Interviewer: The target is a catechol 2,3-dioxygenase-like lactoylglutathione lyase family enzyme from Sphingomonadales: MIRGFHHVAVSTPDLERFVDHYERWFGFVRVADGGWEADNERIGRMVQLPGSSARYAMIRLGSFYMEVFQYLDPVGTRFERRMCDPGLIHICLYVDDAWAEYERLSALGMAFHCPPGGSGTLLATYGRDCDGNVVELLQVIAEDNPFPFQDKGAPAAPDAAQAAPSSLK

The starting design is an 86-residue minibinder: SEEEENKEQKEAIQTVFKVVQEASKGQKGSSYSVMLESKNTLLVRVDFLGRTFIKRVQRENWGDEEYLEELYEEIKEFHKEAKRLQ

Structure prediction before any mutation:
């Protein structure tokens, strides 16, 4: 039985840079490191990359995890990603003040597509992390939205349903 | 404070992981991890040639150089013994 969402994973050309940015920018904490040497048959079969070697970290924000990989061999290919390109296109971080986080993160060097926007019930914006991945910041203002935030390990947050940002409706 | 605790735990993970990684370096097929099992315990795991090494490193040992040198040697010996038993 599927019991819930545990984590997403990302590949990065620079593990330490990625993790440092996610710690400083978004408040993630590093909870594990791992890796494998070349020619691990079980792992190579599992990831479908025979002969591969990698390092990885597990980082956490509240009760939610992200797994971050740096492949040492093979080295992955970097390309520009558009939100219309098929694949996992963004993560969304719940924030208590979208304008405050937008200003703070912009001052730290995070590039945003636009300032926070929306209705009186929510504010959202999209920015890019250090590798160009899309990160959404979302503030839920009204308690009656249809997608409530529910996080058993996060700091106490209102149980509020979230609609898509009004710019996407 | 929670911030000081998080920093200590992060530094401990990185310190212990460097030991585990160096002890496993060049051992083709080896895989390893160091994870925060609880706020006071790191779980070290190394898998090699179908065998598993597990050791829990308590907080009082996270910065203990003598303890970490012994951990390094234990992991080196684990790899050596696993090869011998092939």
């Amino acid at each position: 039985m599927i019991r819930g969402f545990h984590h997403v994973a990302v590949s990065t050309p620079d593990l330490e840079r990625f993790v440092d940015h996610y710690e400083r920018w978004f408040g993630f904490v590093r909870v594990a490191d791992g890796g494998w040497e070349a020619d691990n048959e079980r792992i190579g079969r599992m990831v479908q990359l025979p002969g591969s070697s990698a390092r990885y970290a597990m980082i956490r924000l509240g009760s939610f995890y992200m797994e971050v990989f740096q492949y040492l061999d093979p080295v992955g290919t970097r390309f520009e990603r558009r939100m219309c390109d098929p694949g996992l296109i963004h993560i969304c971080l719940y924030v208590d003040d979208a304008w405050a986080e937008y200003e703070r993160l912009s001052a730290l060097g995070m590039a945003f597509h636009c300032p926070p926007g929306g209705s009186g019930t929510l504010l959202a914006t999209y920015g890019r992390d250090c590798d160009g991945n899309v990160v959404e910041l979302l503030q839920v203002i009204a308690e009656d939205n249809p997608f409530p935030f529910q996080d058993k390990g996060a700091p106490a947050a209102p149980d509020a349903a979230q609609a898509a940002p009004s710019s996407l409706k | 404070s929670e911030e000081e605790e998080n920093k200590e735990q992060k530094e401990a993970i990185q310190t212990v992981f460097k030991v585990v990684q160096e002890a496993s370096k060049g051992q083709k097929g080896s895989s390893y991890s160091v994870m925060l099992e609880s706020k006071n315990t790191l779980l070290v795991r190394v898998d090699f040639l179908g065998r598993t090494f597990i050791k829990r490193v308590q907080r009082e040992n996270w910065g203990d150089e003598e303890y970490l040198e012994e951990l390094y040697e234990e992991i080196k010996e684990f790899h050596k013994e696993a090869k011998r038993l092939q």

Designer: All structures and binding changes here come from computational predictions for each variant, not from measurements.

Interviewer: In the binder, Gln21 on the first helix grazes target Arg55, and Ser31 on the first strand rests against target Trp36. Is Q21E/S31D an upgrade?

Designer: Yes, a large predicted upgrade, and both substitutions carry forward. Glu21 forms a salt bridge with target Arg55, which also gains a hydrogen bond from binder Tyr32. Asp31 contacts the target's Trp36 and Ile43, hydrogen-bonds to Asn40 and pairs with Arg42. Matching acids to arginines probably helps, though their contributions can't be separated.

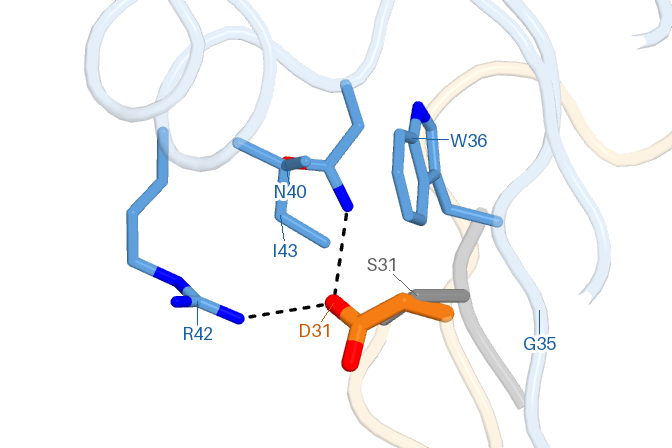
S31D is shown near target Trp36, Asn40 and Arg42, with the old side chain gray, the new one orange and target residues blue. Each close-up shows one of several predicted models, with close polar atoms joined by dashes; the discussion ignores those that don't recur across predictions.

Interviewer: Binder Phe17, on the first helix, lies against target Asp33, Gly34 and Arg55, while Asp31 pairs with target Arg42. Does binding get worse or better with F17Q/D31M?

Designer: Much worse, the prediction says, with no reliable placement of the binder. Losing the aromatic packing, the salt bridge or both could be responsible.

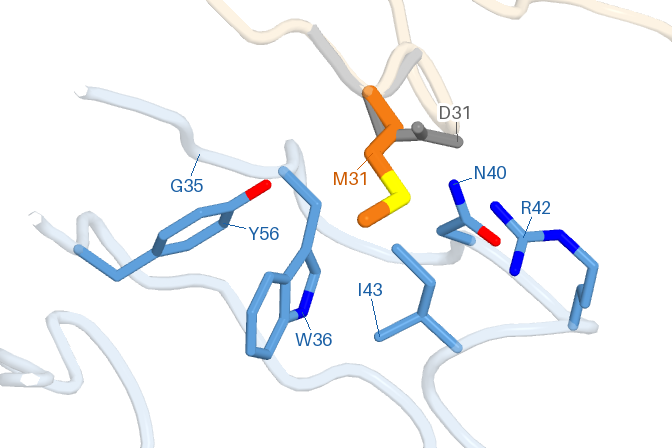
D31M is overlaid on the earlier design's pose, beside target Trp36, Asn40 and Arg42.

Interviewer: The binder's loop residue Gln27 brushes target Glu37, and its strand residue Met35 touches target Ala32. Is Q27Y/M35F worse at binding than the best design so far?

Designer: Yes, it is predicted to be worse. Both rings keep the same partners, so the contacts don't explain the decline.

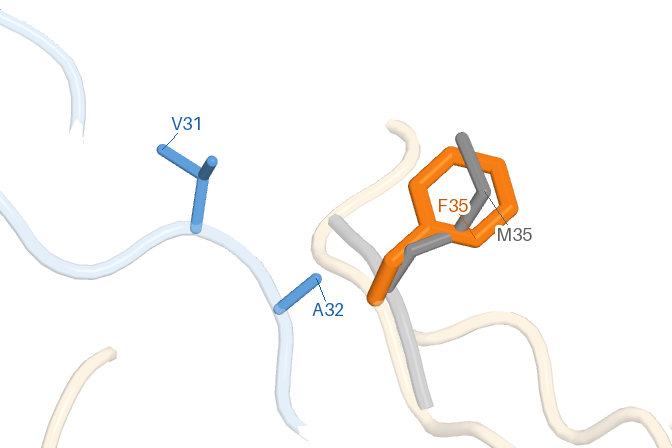
M35F is shown beside target Val31 and Ala32.

Interviewer: Binder Ser24, on the first helix, just reaches target Glu37, and Asp31 engages target Asn40 and Arg42. With S24T/D31N, should we expect improvement?

Designer: No, expect a steep decline. Thr24 remains peripheral. Asn31 keeps the packing but loses the hydrogen bond and salt bridge, and binder Gly26 loses its backbone hydrogen bond to target Glu37. Asparagine is about aspartate's size but neutral, so the missing charge is a plausible cause.

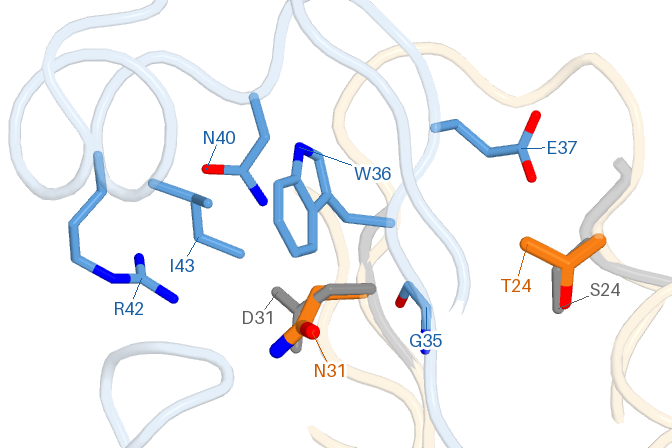
S24T/D31N is shown near target Glu37, Asn40 and Arg42, with the old binder overlaid on the new pose.

Interviewer: Binder Gln14, on the first helix, leans on target Arg30, and Asp31 pairs with target Arg42. Does Q14R/D31E render the binder less effective?

Designer: No, it is modelled as about equally effective, and neither substitution is kept. Glu31 preserves aspartate's contacts, and binder Ile13 now touches target Arg30. Arg14 gains a salt bridge with target Glu16 but sits near the positive Arg30, so attraction and repulsion may cancel.

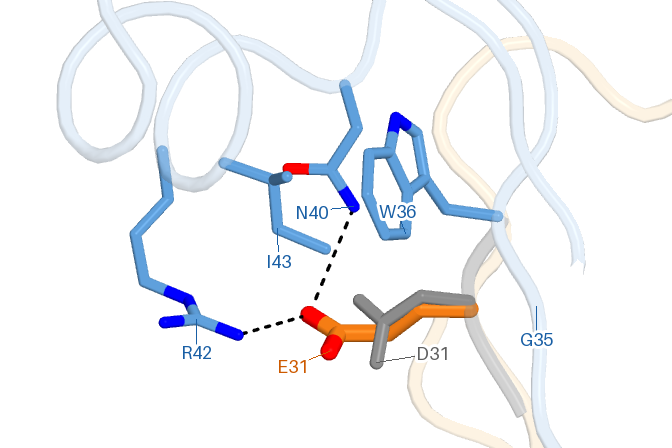
D31E is shown with target Trp36, Asn40, Arg42 and Ile43.

Interviewer: In the binder's loop, the Gly26 backbone hydrogen-bonds to target Glu37, while Asp31 holds target Asn40 and Arg42. Is G26Y/D31N an upgrade?

Designer: No, a predicted downgrade. Tyr26 finds no lasting partner, and Asn31 again keeps only its packing. The lost polar interactions probably account for it.

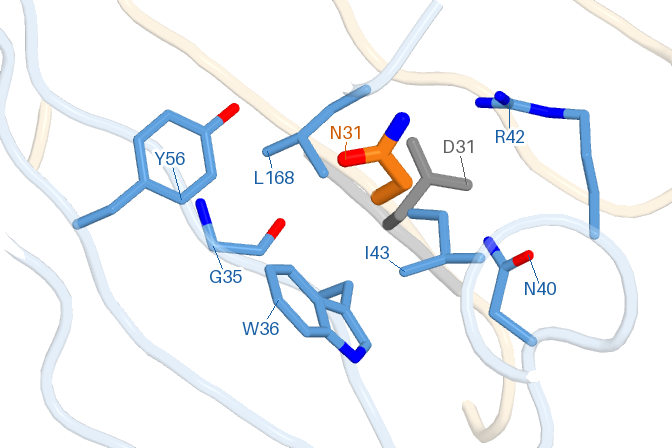
D31N is shown among target Trp36, Asn40, Arg42 and Ile43.

Interviewer: On the binder's first helix, Glu2 has no stable target contact, while Ile13 sits against target Val31, Ala32 and Asp33. Is binding worse or better with E2L/I13Y?

Designer: Far worse is the prediction, and no dependable bound arrangement emerges. Tyrosine may be too bulky for isoleucine's place, though that substitution isn't isolated.

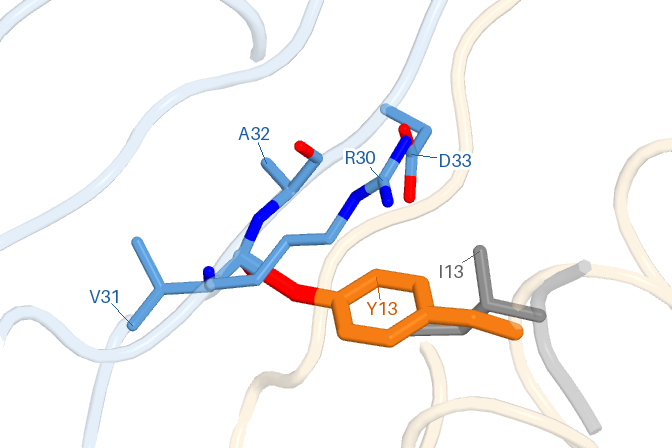
I13Y is shown with target Arg30, Val31, Ala32 and Asp33.

Interviewer: On that helix, Lys10 touches target Arg30 and forms a salt bridge with target Glu23, while Glu2 has no regular partner. Is E2D/K10R worse than the best design so far?

Designer: No, it is computed to be roughly equivalent, and isn't carried forward. Asp2 stays unengaged, and binder Ile13 adds contact with target Arg30. Arg10 keeps lysine's charge and partners, which probably explains why little changes.

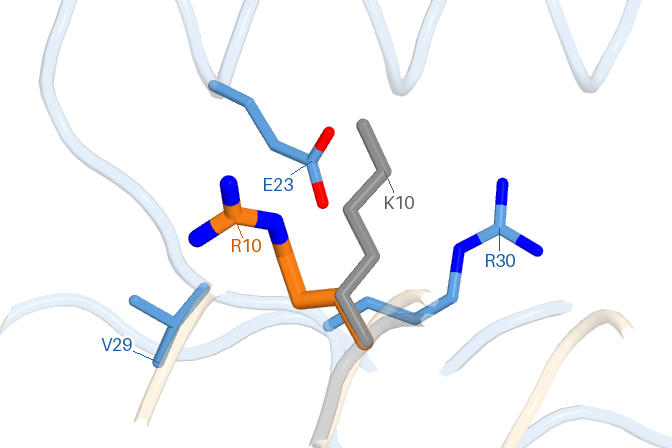
K10R is shown near target Glu23, Val29 and Arg30.

Interviewer: On the binder's strand, Ser33 skims target Asp33, Gly34 and Tyr56, and Met35 meets target Ala32. If we introduce S33R/M35L, should the binder improve?

Designer: No, expect a decline. Leu35 contacts target Ala32 and Ala163, while Arg33 lies against target Lys169. Repulsion between those positive side chains may contribute.

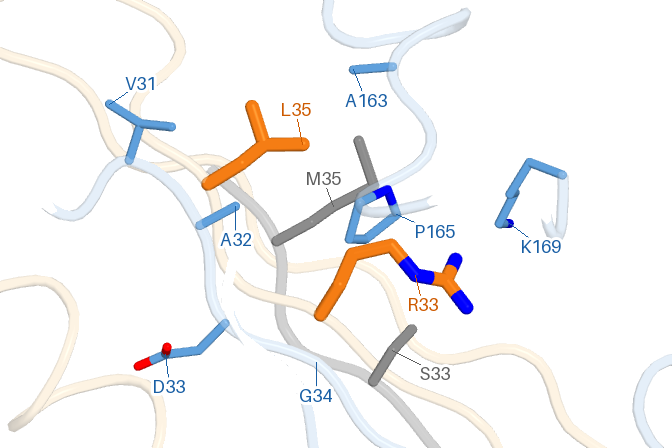
S33R/M35L is shown with target Ala32, Ala163 and Lys169.

Interviewer: Binder Tyr32 and Leu36 make backbone hydrogen bonds with target Gly35 and Val31, respectively, pairing the strands. The tyrosine also hydrogen-bonds to target Glu37 and Arg55. Does Y32N/L36Y make the binder less effective?

Designer: Yes, far less effective in the prediction, which yields no trustworthy complex. Asparagine lacks tyrosine's ring and reach, and a ring at position 36 might disturb the strand pairing.

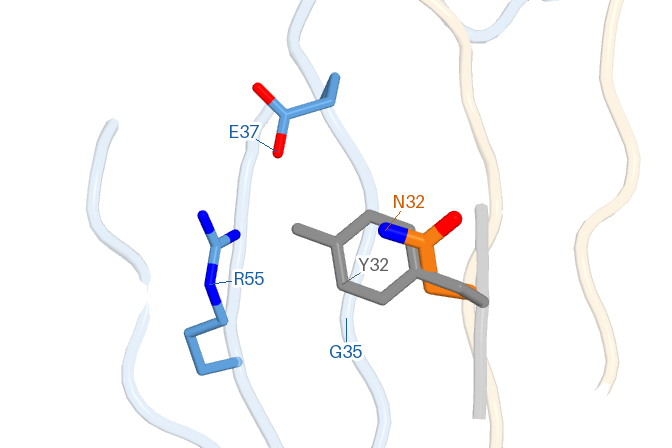
Y32N is overlaid on the earlier design's pose, near target Gly35, Glu37 and Arg55.

Interviewer: Binder Lys10 pairs with target Glu23, and both it and Gln14 touch target Arg30. Is K10N/Q14K an upgrade?

Designer: Yes, a predicted upgrade, and this becomes the best design so far. Asn10 trades the salt bridge for hydrogen bonds to target Glu23 and the backbone of target Arg30. Binder Asn10, Ile13 and Lys14 all nestle against that arginine. The short amide may fit more closely, but the credit belongs to the pair.

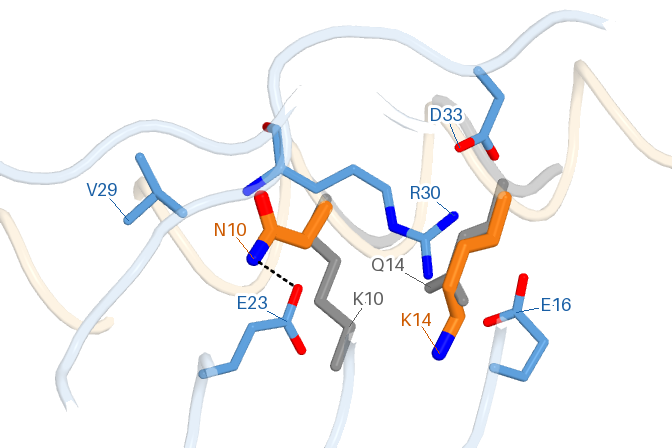
K10N/Q14K is shown with target Glu16, Glu23 and Arg30.

Interviewer: Binder Gln27 lightly touches target Glu37, while Tyr32 covers target Gly35 and Glu37 and hydrogen-bonds to Glu37 and Arg55. Does binding get worse or better with Q27K/Y32L?

Designer: Much worse, by the prediction, and the binder's placement becomes uncertain. Leucine, like asparagine, offers neither ring nor hydroxyl. That points to Tyr32, although both of its replacements come with a second substitution.

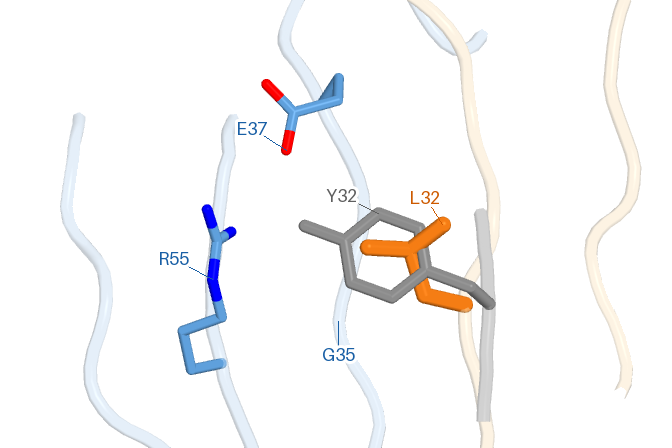
Y32L is overlaid on the earlier design's pose, beside target Gly35, Glu37 and Arg55.

Interviewer: Binder Ile13 fits against target Arg30, Val31 and Asp33, and Lys14 meets the same arginine. Is I13N/K14Q worse than the best design so far?

Designer: Yes, it is predicted to be far worse. Gln14 retains its contact, but Asn13 only skims target Val31, Ala32 and Asp33. Lost hydrophobic packing at position 13 seems the likelier cause.

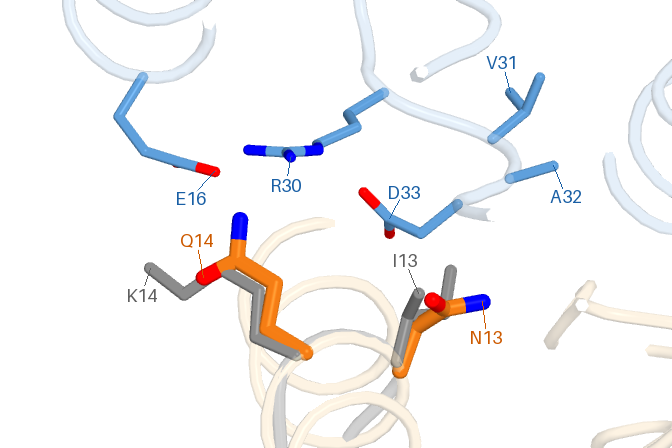
I13N/K14Q is shown near target Arg30, Val31 and Asp33, with the old binder overlaid on the new pose.

Interviewer: Binder Glu21 and Asp31 form salt bridges with target Arg55 and Arg42, respectively. Should we expect improvement from E21W/D31T?

Designer: No, expect a large decline, with no convincing docked structure. Neither replacement is charged, so both salt bridges are presumably lost.

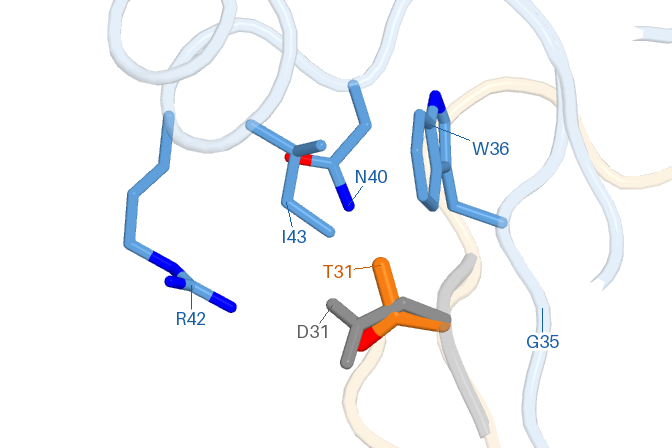
D31T is overlaid on the earlier design's pose, near target Trp36, Asn40 and Arg42.

Interviewer: Binder Lys14 rests on target Arg30, and Asp31 engages target Asn40 and Arg42. Does K14R/D31E render the binder less effective?

Designer: No, predicted binding is about equal, so the best design so far stands. Arg14 again pairs with target Glu16 while approaching target Arg30's like charge. Glu31 keeps aspartate's interactions, suggesting that charge matters more than length there.

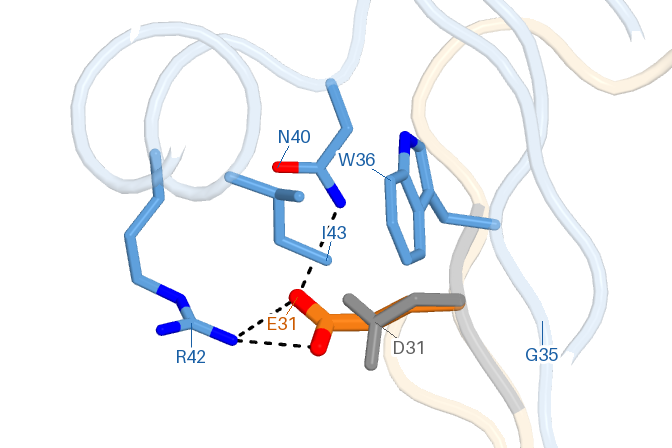
D31E is shown beside target Trp36, Asn40, Arg42 and Ile43.

Interviewer: Binder Ile13 contacts target Arg30, Val31 and Asp33, and Glu21 pairs with target Arg55. Is I13D/E21Q an upgrade?

Designer: No, a large predicted downgrade. Asp13 loses the packing and puts negative charge near target Asp33. Gln21 still touches target Arg55, but the salt bridge disappears, as does binder Tyr32's hydrogen bond to that arginine. Either substitution could hurt.

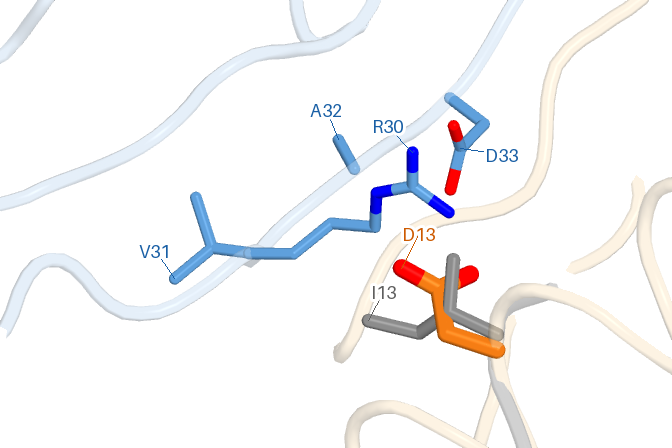
I13D is shown near target Arg30, Val31 and Asp33, with the old binder overlaid on the new pose.

Interviewer: Which design is best overall?

Designer: The one carrying K10N/Q14K/Q21E/S31D, predicted to bind far better than the start, with a confidently modelled interface: SEEEENKEQNEAIKTVFKVVEEASKGQKGSDYSVMLESKNTLLVRVDFLGRTFIKRVQRENWGDEEYLEELYEEIKEFHKEAKRLQ

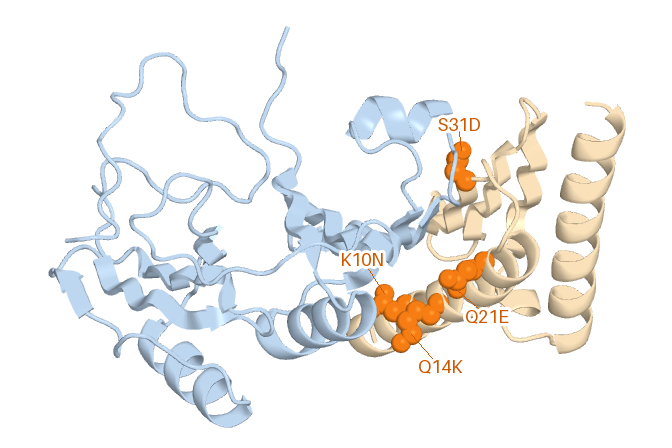
The final complex shows the target in pale blue and the binder in pale orange, with side chains that differ from the start as orange spheres.

Interviewer: What does this target want from a binder?

Designer: The predictions favor a strand paired with the target's own, with binder Tyr32, Val34 and Leu36 making backbone hydrogen bonds to target Gly35, Asp33 and Val31. The binder's loop extends that pairing through Gly29 and Ser30.

They also favor acids facing the target's Arg55 and Arg42: glutamate at binder position 21, and aspartate or glutamate at 31. On the binder's helix, hydrophobic Ile13 and aromatic Phe17 supply packing, and Asn10 with Lys14 suits the region around target Glu23 and Arg30. Binder position 32 appears to need tyrosine's ring and hydroxyl.

They disfavor neutral residues at binder position 31, polar or bulky replacements at 13, and like charges near target Asp33 or Lys169. Variants replacing binder Gly26, Met35 or Leu36 also fare worse. Because every trial pairs substitutions, these preferences for individual positions remain inferences.